The starting design was a 90-residue minibinder that lay with its second and third helices against a largely helical face of the group III truncated hemoglobin from Chitiniphilus. All structures and binding outcomes described here were computed, and none was measured in an assay.

Target sequence: MSSLAYAIGIDRIMAVIDDFIDVASQHPVMIALISRAPAATPWRQRLLAFWYAALDGESYRLAARNDEASLFNLVGSSEWRTLDEVLRGAIERNLPPYLARQWDRRLDSIGESIPG

Starting binder sequence: SEKENRAELKKAVKVARKALKKLQKVLAEPKPDPKLAQKLLKDVSKKVDKVEKAIMKVPKLTKKDPKNAVLVMAGFYKAAARVTEVVEAS

The predicted pose of the binder on its target:
């Protein structure tokens, strides 16, 4: 056993991210947030890559690309609260509870490890 | 065409993976050279940018090539974090 990313597997991570994007594309707060980025931003691929890396280890520095796609820029904002809720919903809908709890804890850690 | 776009994506992923492996080898050394690691990371970053551009021409991520693109991009994020640690330790 190597990592949570491996235990969940890329196919189920993709399902979570696709569910997240589907819900977010209809949510006014998330639409406004997406609109801040360049129109051709490959959100699906960036979110998949970000979360695969974050689930594969302790990676509070995953914002190395440091553009508008970094989740660390949103922590503490009202937009983060909405992003967090939508993402947890997608996680819990697509994973068995024991894996969902581990991803939820990783998301908690991201929120706590970044100064407000 | 879609066939041409998928071939372009596959090529970009192969090039980026090769560059990433070179950087990973440097980072695996007991005391990685921080200047070399930074130089190689910059190269990987440019190649990942090309992967991103190529993947936007292939709208469906239901085939193996898009998954390989995501994995090489994830590898880049992890390598960047490691380079930061190497630089800070120097």
């Amino acid at each position: 056993m190597s990592s949570l990313a491996y235990a969940i597997g890329i196919d189920r991570i993709m399902a979570v991210i696709d569910d997240f994007i589907d819900v977010a594309s209809q949510h006014p707060v998330m639409i406004a947030l997406i609109s801040r980025a360049p129109a051709a931003t490959p959100w699906r691929q960036r979110l998949l890559a970000f979360w695969y890396a974050a689930l594969d280890g302790e990676s509070y520095r995953l914002a190395a690309r440091n553009d508008e796609a970094s989740l660390f820029n949103l922590v503490g904002s009202s937009e983060w609260r909405t992003l967090d809720e939508v993402l947890r919903g997608a996680i819990e809908r697509n994973l068995p509870p024991y894996l969902a709890r581990q991803w939820d804890r990783r998301l908690d850690s991201i929120g706590e490890s970044i100064p407000g | 065409s879609e066939k041409e776009n998928r071939a372009e994506l596959k090529k970009a992923v192969k090039v980026a993976r090769k560059a990433l492996k070179k950087l990973q080898k440097v980072l695996a050394e007991p005391k990685p050279d921080p200047k070399l690691a930074q130089k190689l990371l910059k190269d990987v970053s440019k190649k990942v940018d090309k992967v991103e551009k190529a993947i936007m021409k292939v709208p469906k991520l239901t085939k193996k090539d898009p998954k390989n693109a995501v994995l090489v991009m994830a590898g880049f994020y992890k390598a960047a974090a490691r380079v930061t640690e190497v630089v800070e330790a120097s």

Helix 3 supplied most of the interface. Its Val70, Leu71, Met73, Ala74 and Tyr77 covered a mostly nonpolar patch around target Ala49 and Tyr52, while Lys67, Lys78 and Glu88 formed salt bridges with target Asp11, Asp56 and Arg61, respectively. From helix 2, Asp49 and Glu52 paired with target arginines, and Ile55 and Met56 rested on target Gln45 and Pro42.

The predicted interface of the A74L variant was far worse than that of the starting design, which remained the running best. Binder Ala74, in helix 3, had fitted its methyl group against target Ala49, Tyr52 and Ala53. With leucine there, the binder could not be placed reliably, suggesting that the helices met too closely to admit a branched side chain.

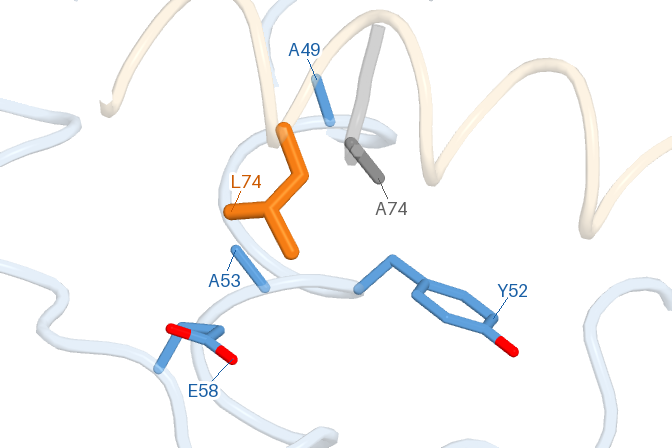
A74L is shown beside target Ala49, Tyr52 and Ala53, with the old side chain in gray, the new one in orange and target residues in blue. Each close-up shows one of several predicted models, with close polar atoms joined by dashes; some don't hold up in repeat predictions, and the text doesn't count them.

In the variant combining V48T and L71F, predicted recognition of the target was about the same, and neither substitution was kept. In helix 2, Thr48 made a hydrogen bond to target Arg65, which valine had only grazed. In helix 3, Phe71 retained leucine's contact with target Tyr52 but lost target Ile10. Binder Tyr77 also reached target Glu68, so gains and losses may have offset each other.

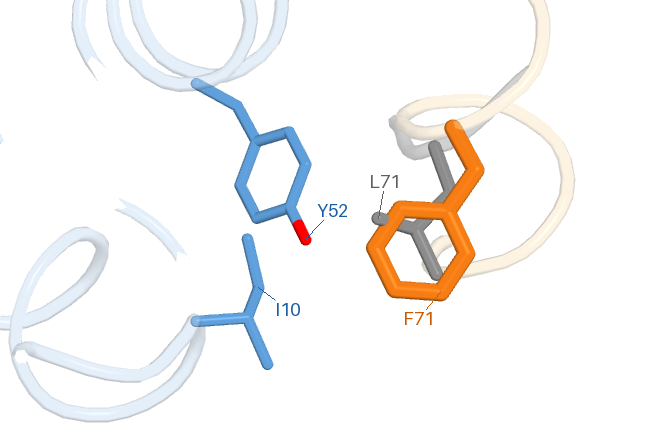
L71F is shown with target Ile10 and Tyr52.

The F76L variant, built from the running best, was predicted to be neither clearly stronger nor weaker and was set aside. Leucine at this helix 3 position settled against target Arg65, where phenylalanine had made little contact. Elsewhere, binder Lys67 lost its salt bridge to target Asp11 and its contact with target Met14, possibly cancelling any benefit.

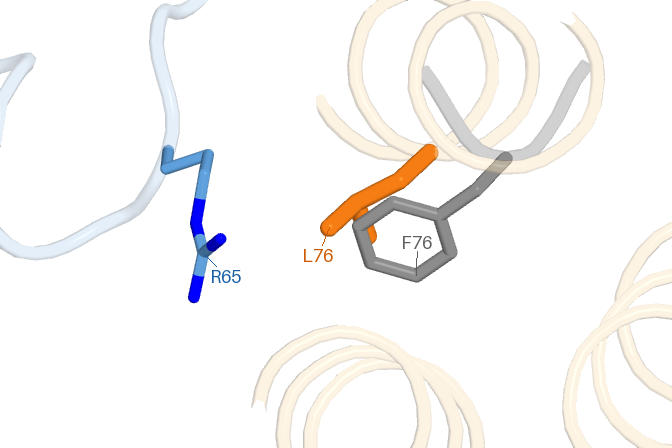
F76L is shown next to target Arg65.

In the A74R variant, the modelled association with the target was far weaker than in the running best. Alanine's close fit against target Ala49, Tyr52 and Ala53 gave way to a complex with no dependable arrangement. Arginine was probably too long for the space, and its charge would have been costly to bury.

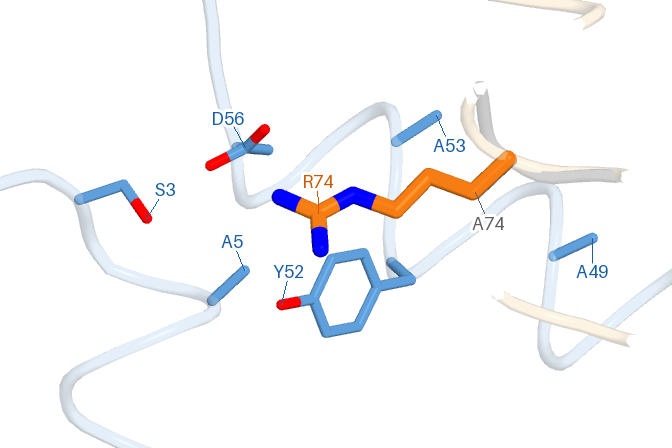
A74R is laid onto the earlier design's pose, near target Ala49, Tyr52, Ala53 and Asp56.

Against the running best, A74E was predicted to leave a far poorer binder. Once again, no convincing complex emerged to replace the packing of binder Ala74. Since neutral, positive and negative replacements had fared alike, size seemed a likelier cause than the sign of the charge.

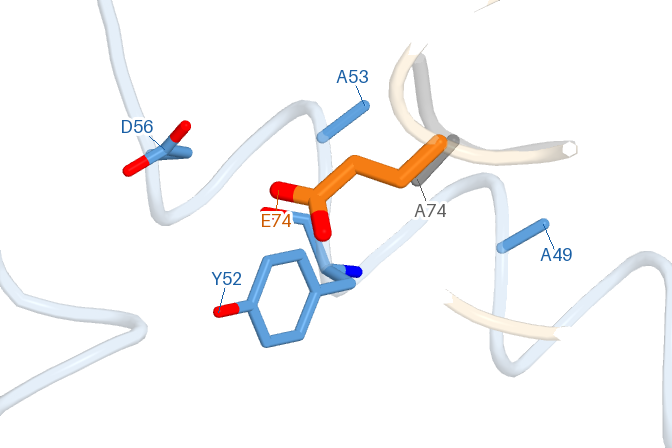
A74E is overlaid on the earlier design's pose, with target Ala49, Tyr52, Ala53 and Asp56.

The variant carrying I55Y and K67I was predicted to bind more strongly and became the running best. Tyr55, in helix 2, lay against target Gln45 as isoleucine had. Ile67, in helix 3, offered a nonpolar partner to target Ile10 but gave up lysine's contacts with target Asp11 and Met14. The binder also shifted, bringing its Leu41, Lys42 and Ser45 to target Glu68 while shedding some helix 3 packing. Neither substitution could be credited alone.

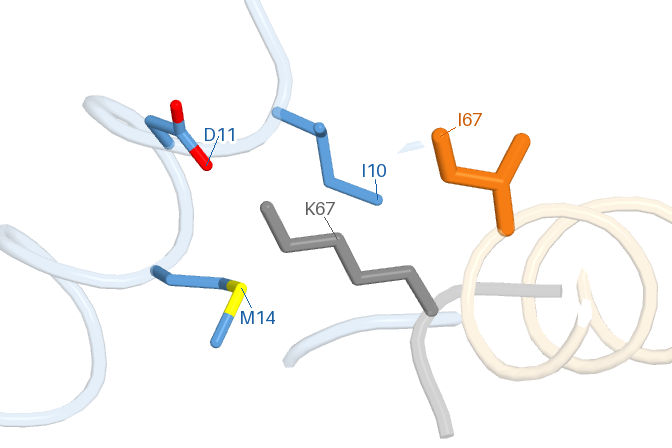
K67I is shown with target Ile10, Asp11 and Met14.

The computed interface for Y77W was far worse than that of the running best. Binder Tyr77, in helix 3, had lain across target Ala49, Phe50 and Ala69, whereas the tryptophan variant had no well-defined placement. The larger double ring probably did not fit where tyrosine had.

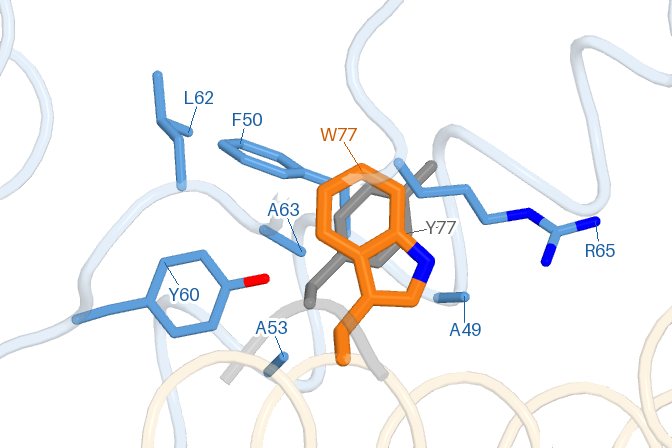
Y77W is shown among target residues including Ala49, Phe50, Leu62 and Arg65.

In the P66D variant, predicted recognition of the target was better, and the substitution was carried forward. Binder Pro66, early in helix 3, had made no lasting contact. Aspartate formed a salt bridge with target Arg44 and leaned on target Met14, so the gain plausibly came from supplying a complementary charge. The binder shifted again, releasing target Glu68, while its Asp49 regained target Arg65, its Ile67 reached target Met14 and its Tyr55 hydrogen-bonded to target Arg44.

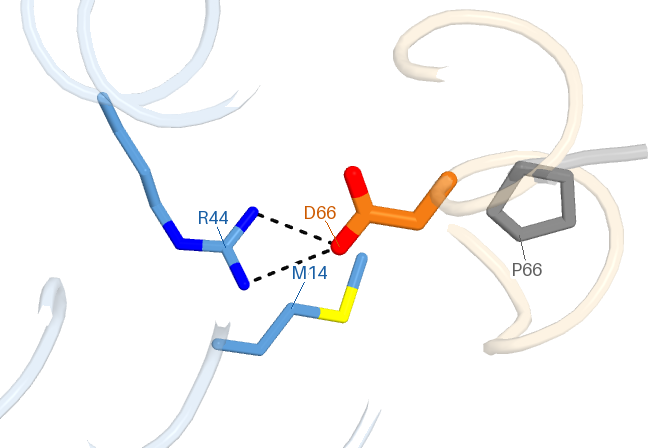
P66D is shown with target Met14 and Arg44.

A variant with S45D and T84V was built from the running best and was expected to bind about equally well, so it was not retained. Asp45, in helix 2, turned a marginal contact with target Arg65 into a salt bridge. Val84, in helix 3, sat more closely against target Arg61 than threonine had. These added contacts did not explain the unchanged outcome, although exposed charge pairs often contribute little because water competes for them.

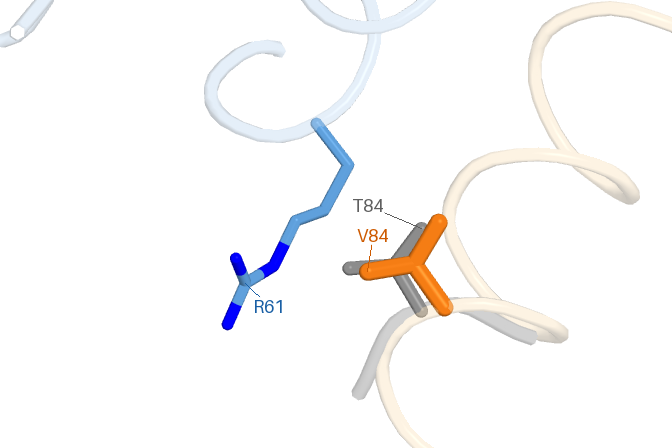
T84V is shown beside target Arg61.

In the A74S variant, the predicted hold on the target was about as strong as in the running best, which kept its alanine. Serine preserved the packing against target Ala49 and Tyr52 and hydrogen-bonded to the backbone of target Ala49 and Ala53. It was apparently small enough to fit, with the new bonds perhaps just repaying the cost of burying its hydroxyl.

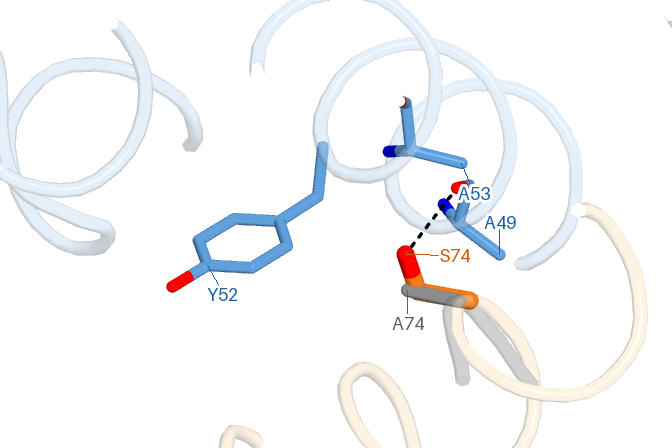
A74S is shown with target Ala49, Tyr52 and Ala53.

Compared with the running best, L71R was predicted to give a poorer binder. Binder Leu71 had rested against target Tyr52, which arginine only brushed. Together with the earlier tolerance of phenylalanine in a paired substitution, this suggested that the target's ring was best covered by a hydrophobic side chain.

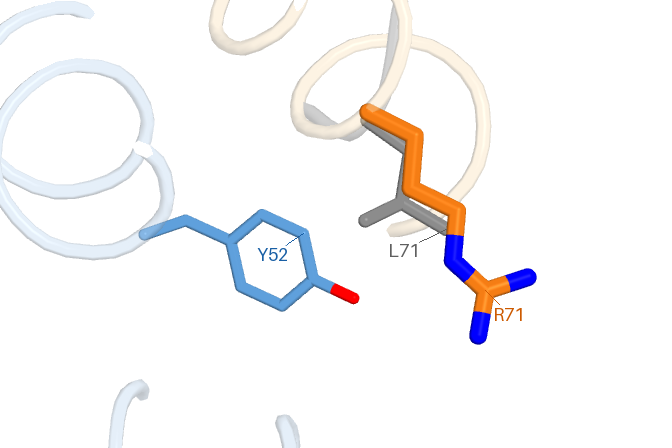
L71R is shown next to target Tyr52.

The variant with I67F and K78I bound far less strongly than the running best in the prediction. Phe67 touched target Ile10 and Met14 just as isoleucine had. Farther along helix 3, Ile78 stayed against target Ala53 and Asp56 but could not form lysine's salt bridge to the latter, and binder Met73 lost target Ala49. Leaving the aspartate without its partner was a plausible cause, but the bulk of Phe67 could also have contributed.

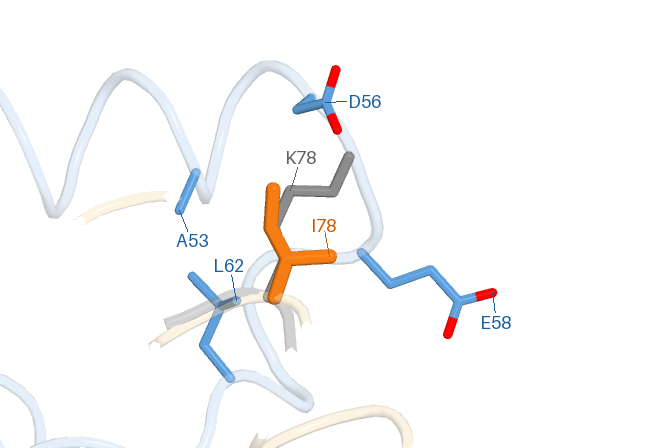
K78I is shown with target Ala53, Asp56, Glu58 and Leu62.

The modelled interface for A69P together with A74M was far worse than that of the running best. Binder Ala69 had only skimmed target Gln45, while Ala74 had sat against target Ala49, Tyr52 and Ala53. The variant found no reliable position on the target. Methionine probably crowded the site like the other large replacements, although proline could also have distorted helix 3.

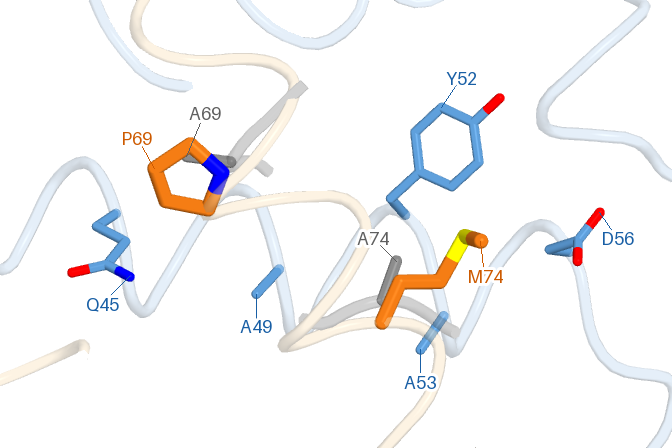
A74M and A69P are shown with target Gln45, Ala49, Tyr52, Ala53 and Asp56.

In the A80R variant, computed recognition of the target improved, making it the running best. Binder Ala80, in helix 3, had lacked a consistent partner, but the long arginine side chain reached Glu68 in a target loop and formed a salt bridge. This apparently outweighed the loss of the contacts that binder Asp49 and Tyr77 had made with target Arg65.

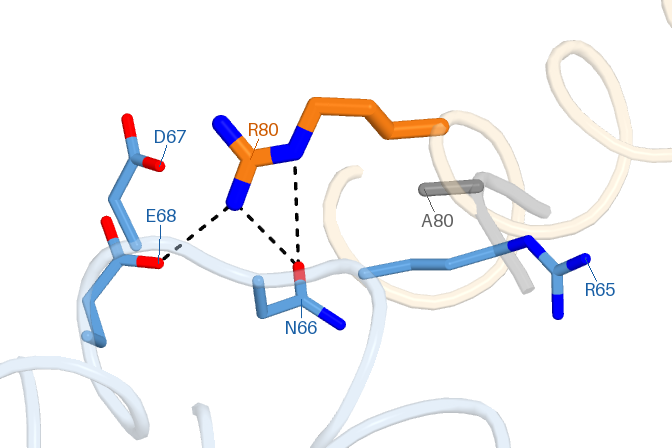
A80R is shown near target Arg65, Asn66, Asp67 and Glu68.

The Y55I variant, built from that design, was the stronger binder in the prediction and replaced it as the running best. Restoring the original isoleucine removed a hydrogen bond to target Arg44, kept the contact with target Gln45 and added one with target Pro42. Binder Met56 also reached target Thr41, and binder Asp66 and Val70 engaged target Gln45. In this background, the smaller side chain may have allowed a closer approach.

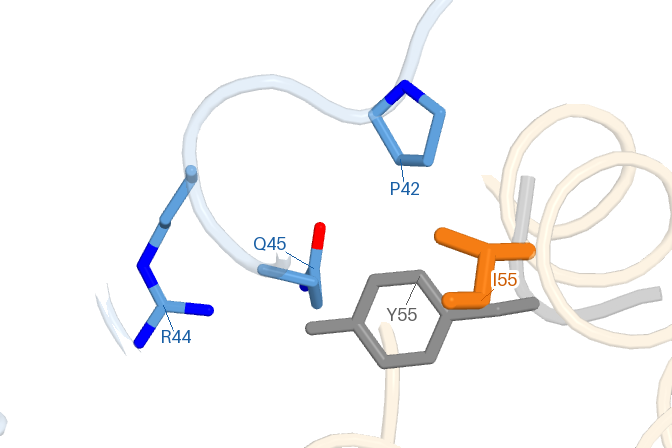
Y55I is shown with target Pro42, Arg44 and Gln45.

In the variant with L61D and V70A, the predicted association was far weaker than in the running best. Binder Val70, in helix 3, had nestled against target Gln45, Leu48 and Ala49, whereas alanine scarcely reached the last two. Position 61, in a binder loop, traded a faint contact with target Gln45 for one with target Met14. Other contacts disappeared too, including a salt bridge from binder Lys63 to target Asp11. Lost nonpolar packing was a likely cause, but the two substitutions were not tested separately.

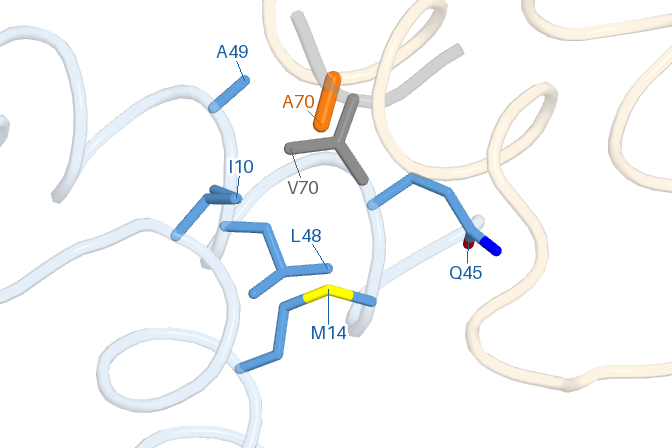
V70A is shown among target residues including Gln45, Leu48 and Ala49.

The best design overall was the Y55I variant, which differed from the start by P66D, K67I and A80R. It was predicted to bind far better than the starting design, and its interface was modelled with confidence.

Final binder sequence: SEKENRAELKKAVKVARKALKKLQKVLAEPKPDPKLAQKLLKDVSKKVDKVEKAIMKVPKLTKKDDINAVLVMAGFYKARARVTEVVEAS

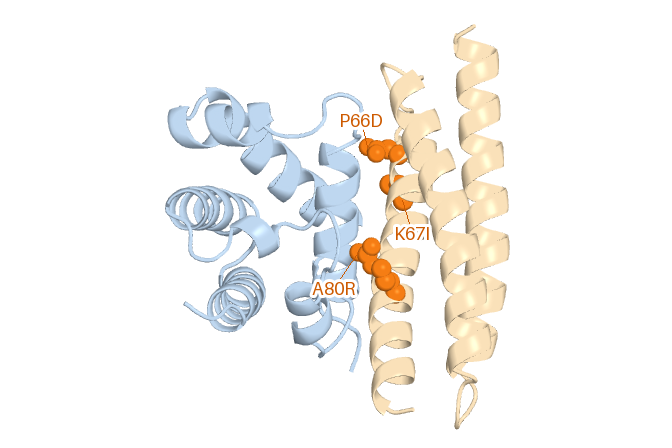
The whole final complex is shown with the target in pale blue, the binder in pale orange and the side chains that differ from the start as orange spheres.

For this target, the predictions favored a closely fitting helix with a nonpolar center. Binder Val70, Met73 and Tyr77 surrounded target Ala49, and a hydrophobic residue at position 71 covered target Tyr52. Binder position 74 needed a small side chain, either alanine or serine. Binder Ile55, Met56 and Ile67 extended the packing, and complementary charges ringed it, notably binder Asp66 against target Arg44, binder Lys78 against target Asp56 and binder Arg80 against target Glu68.

The predictions disfavored large side chains at binder position 74, tryptophan at 77 and arginine at 71. On the weaker evidence of paired substitutions, they also argued against shrinking binder Val70 or removing the charge of binder Lys78. Extra contacts did not always help, and the most clearly attributable gains came from refining the fit at position 55 and from placing charges at the previously unused positions 66 and 80, within reach of opposite charges on the target.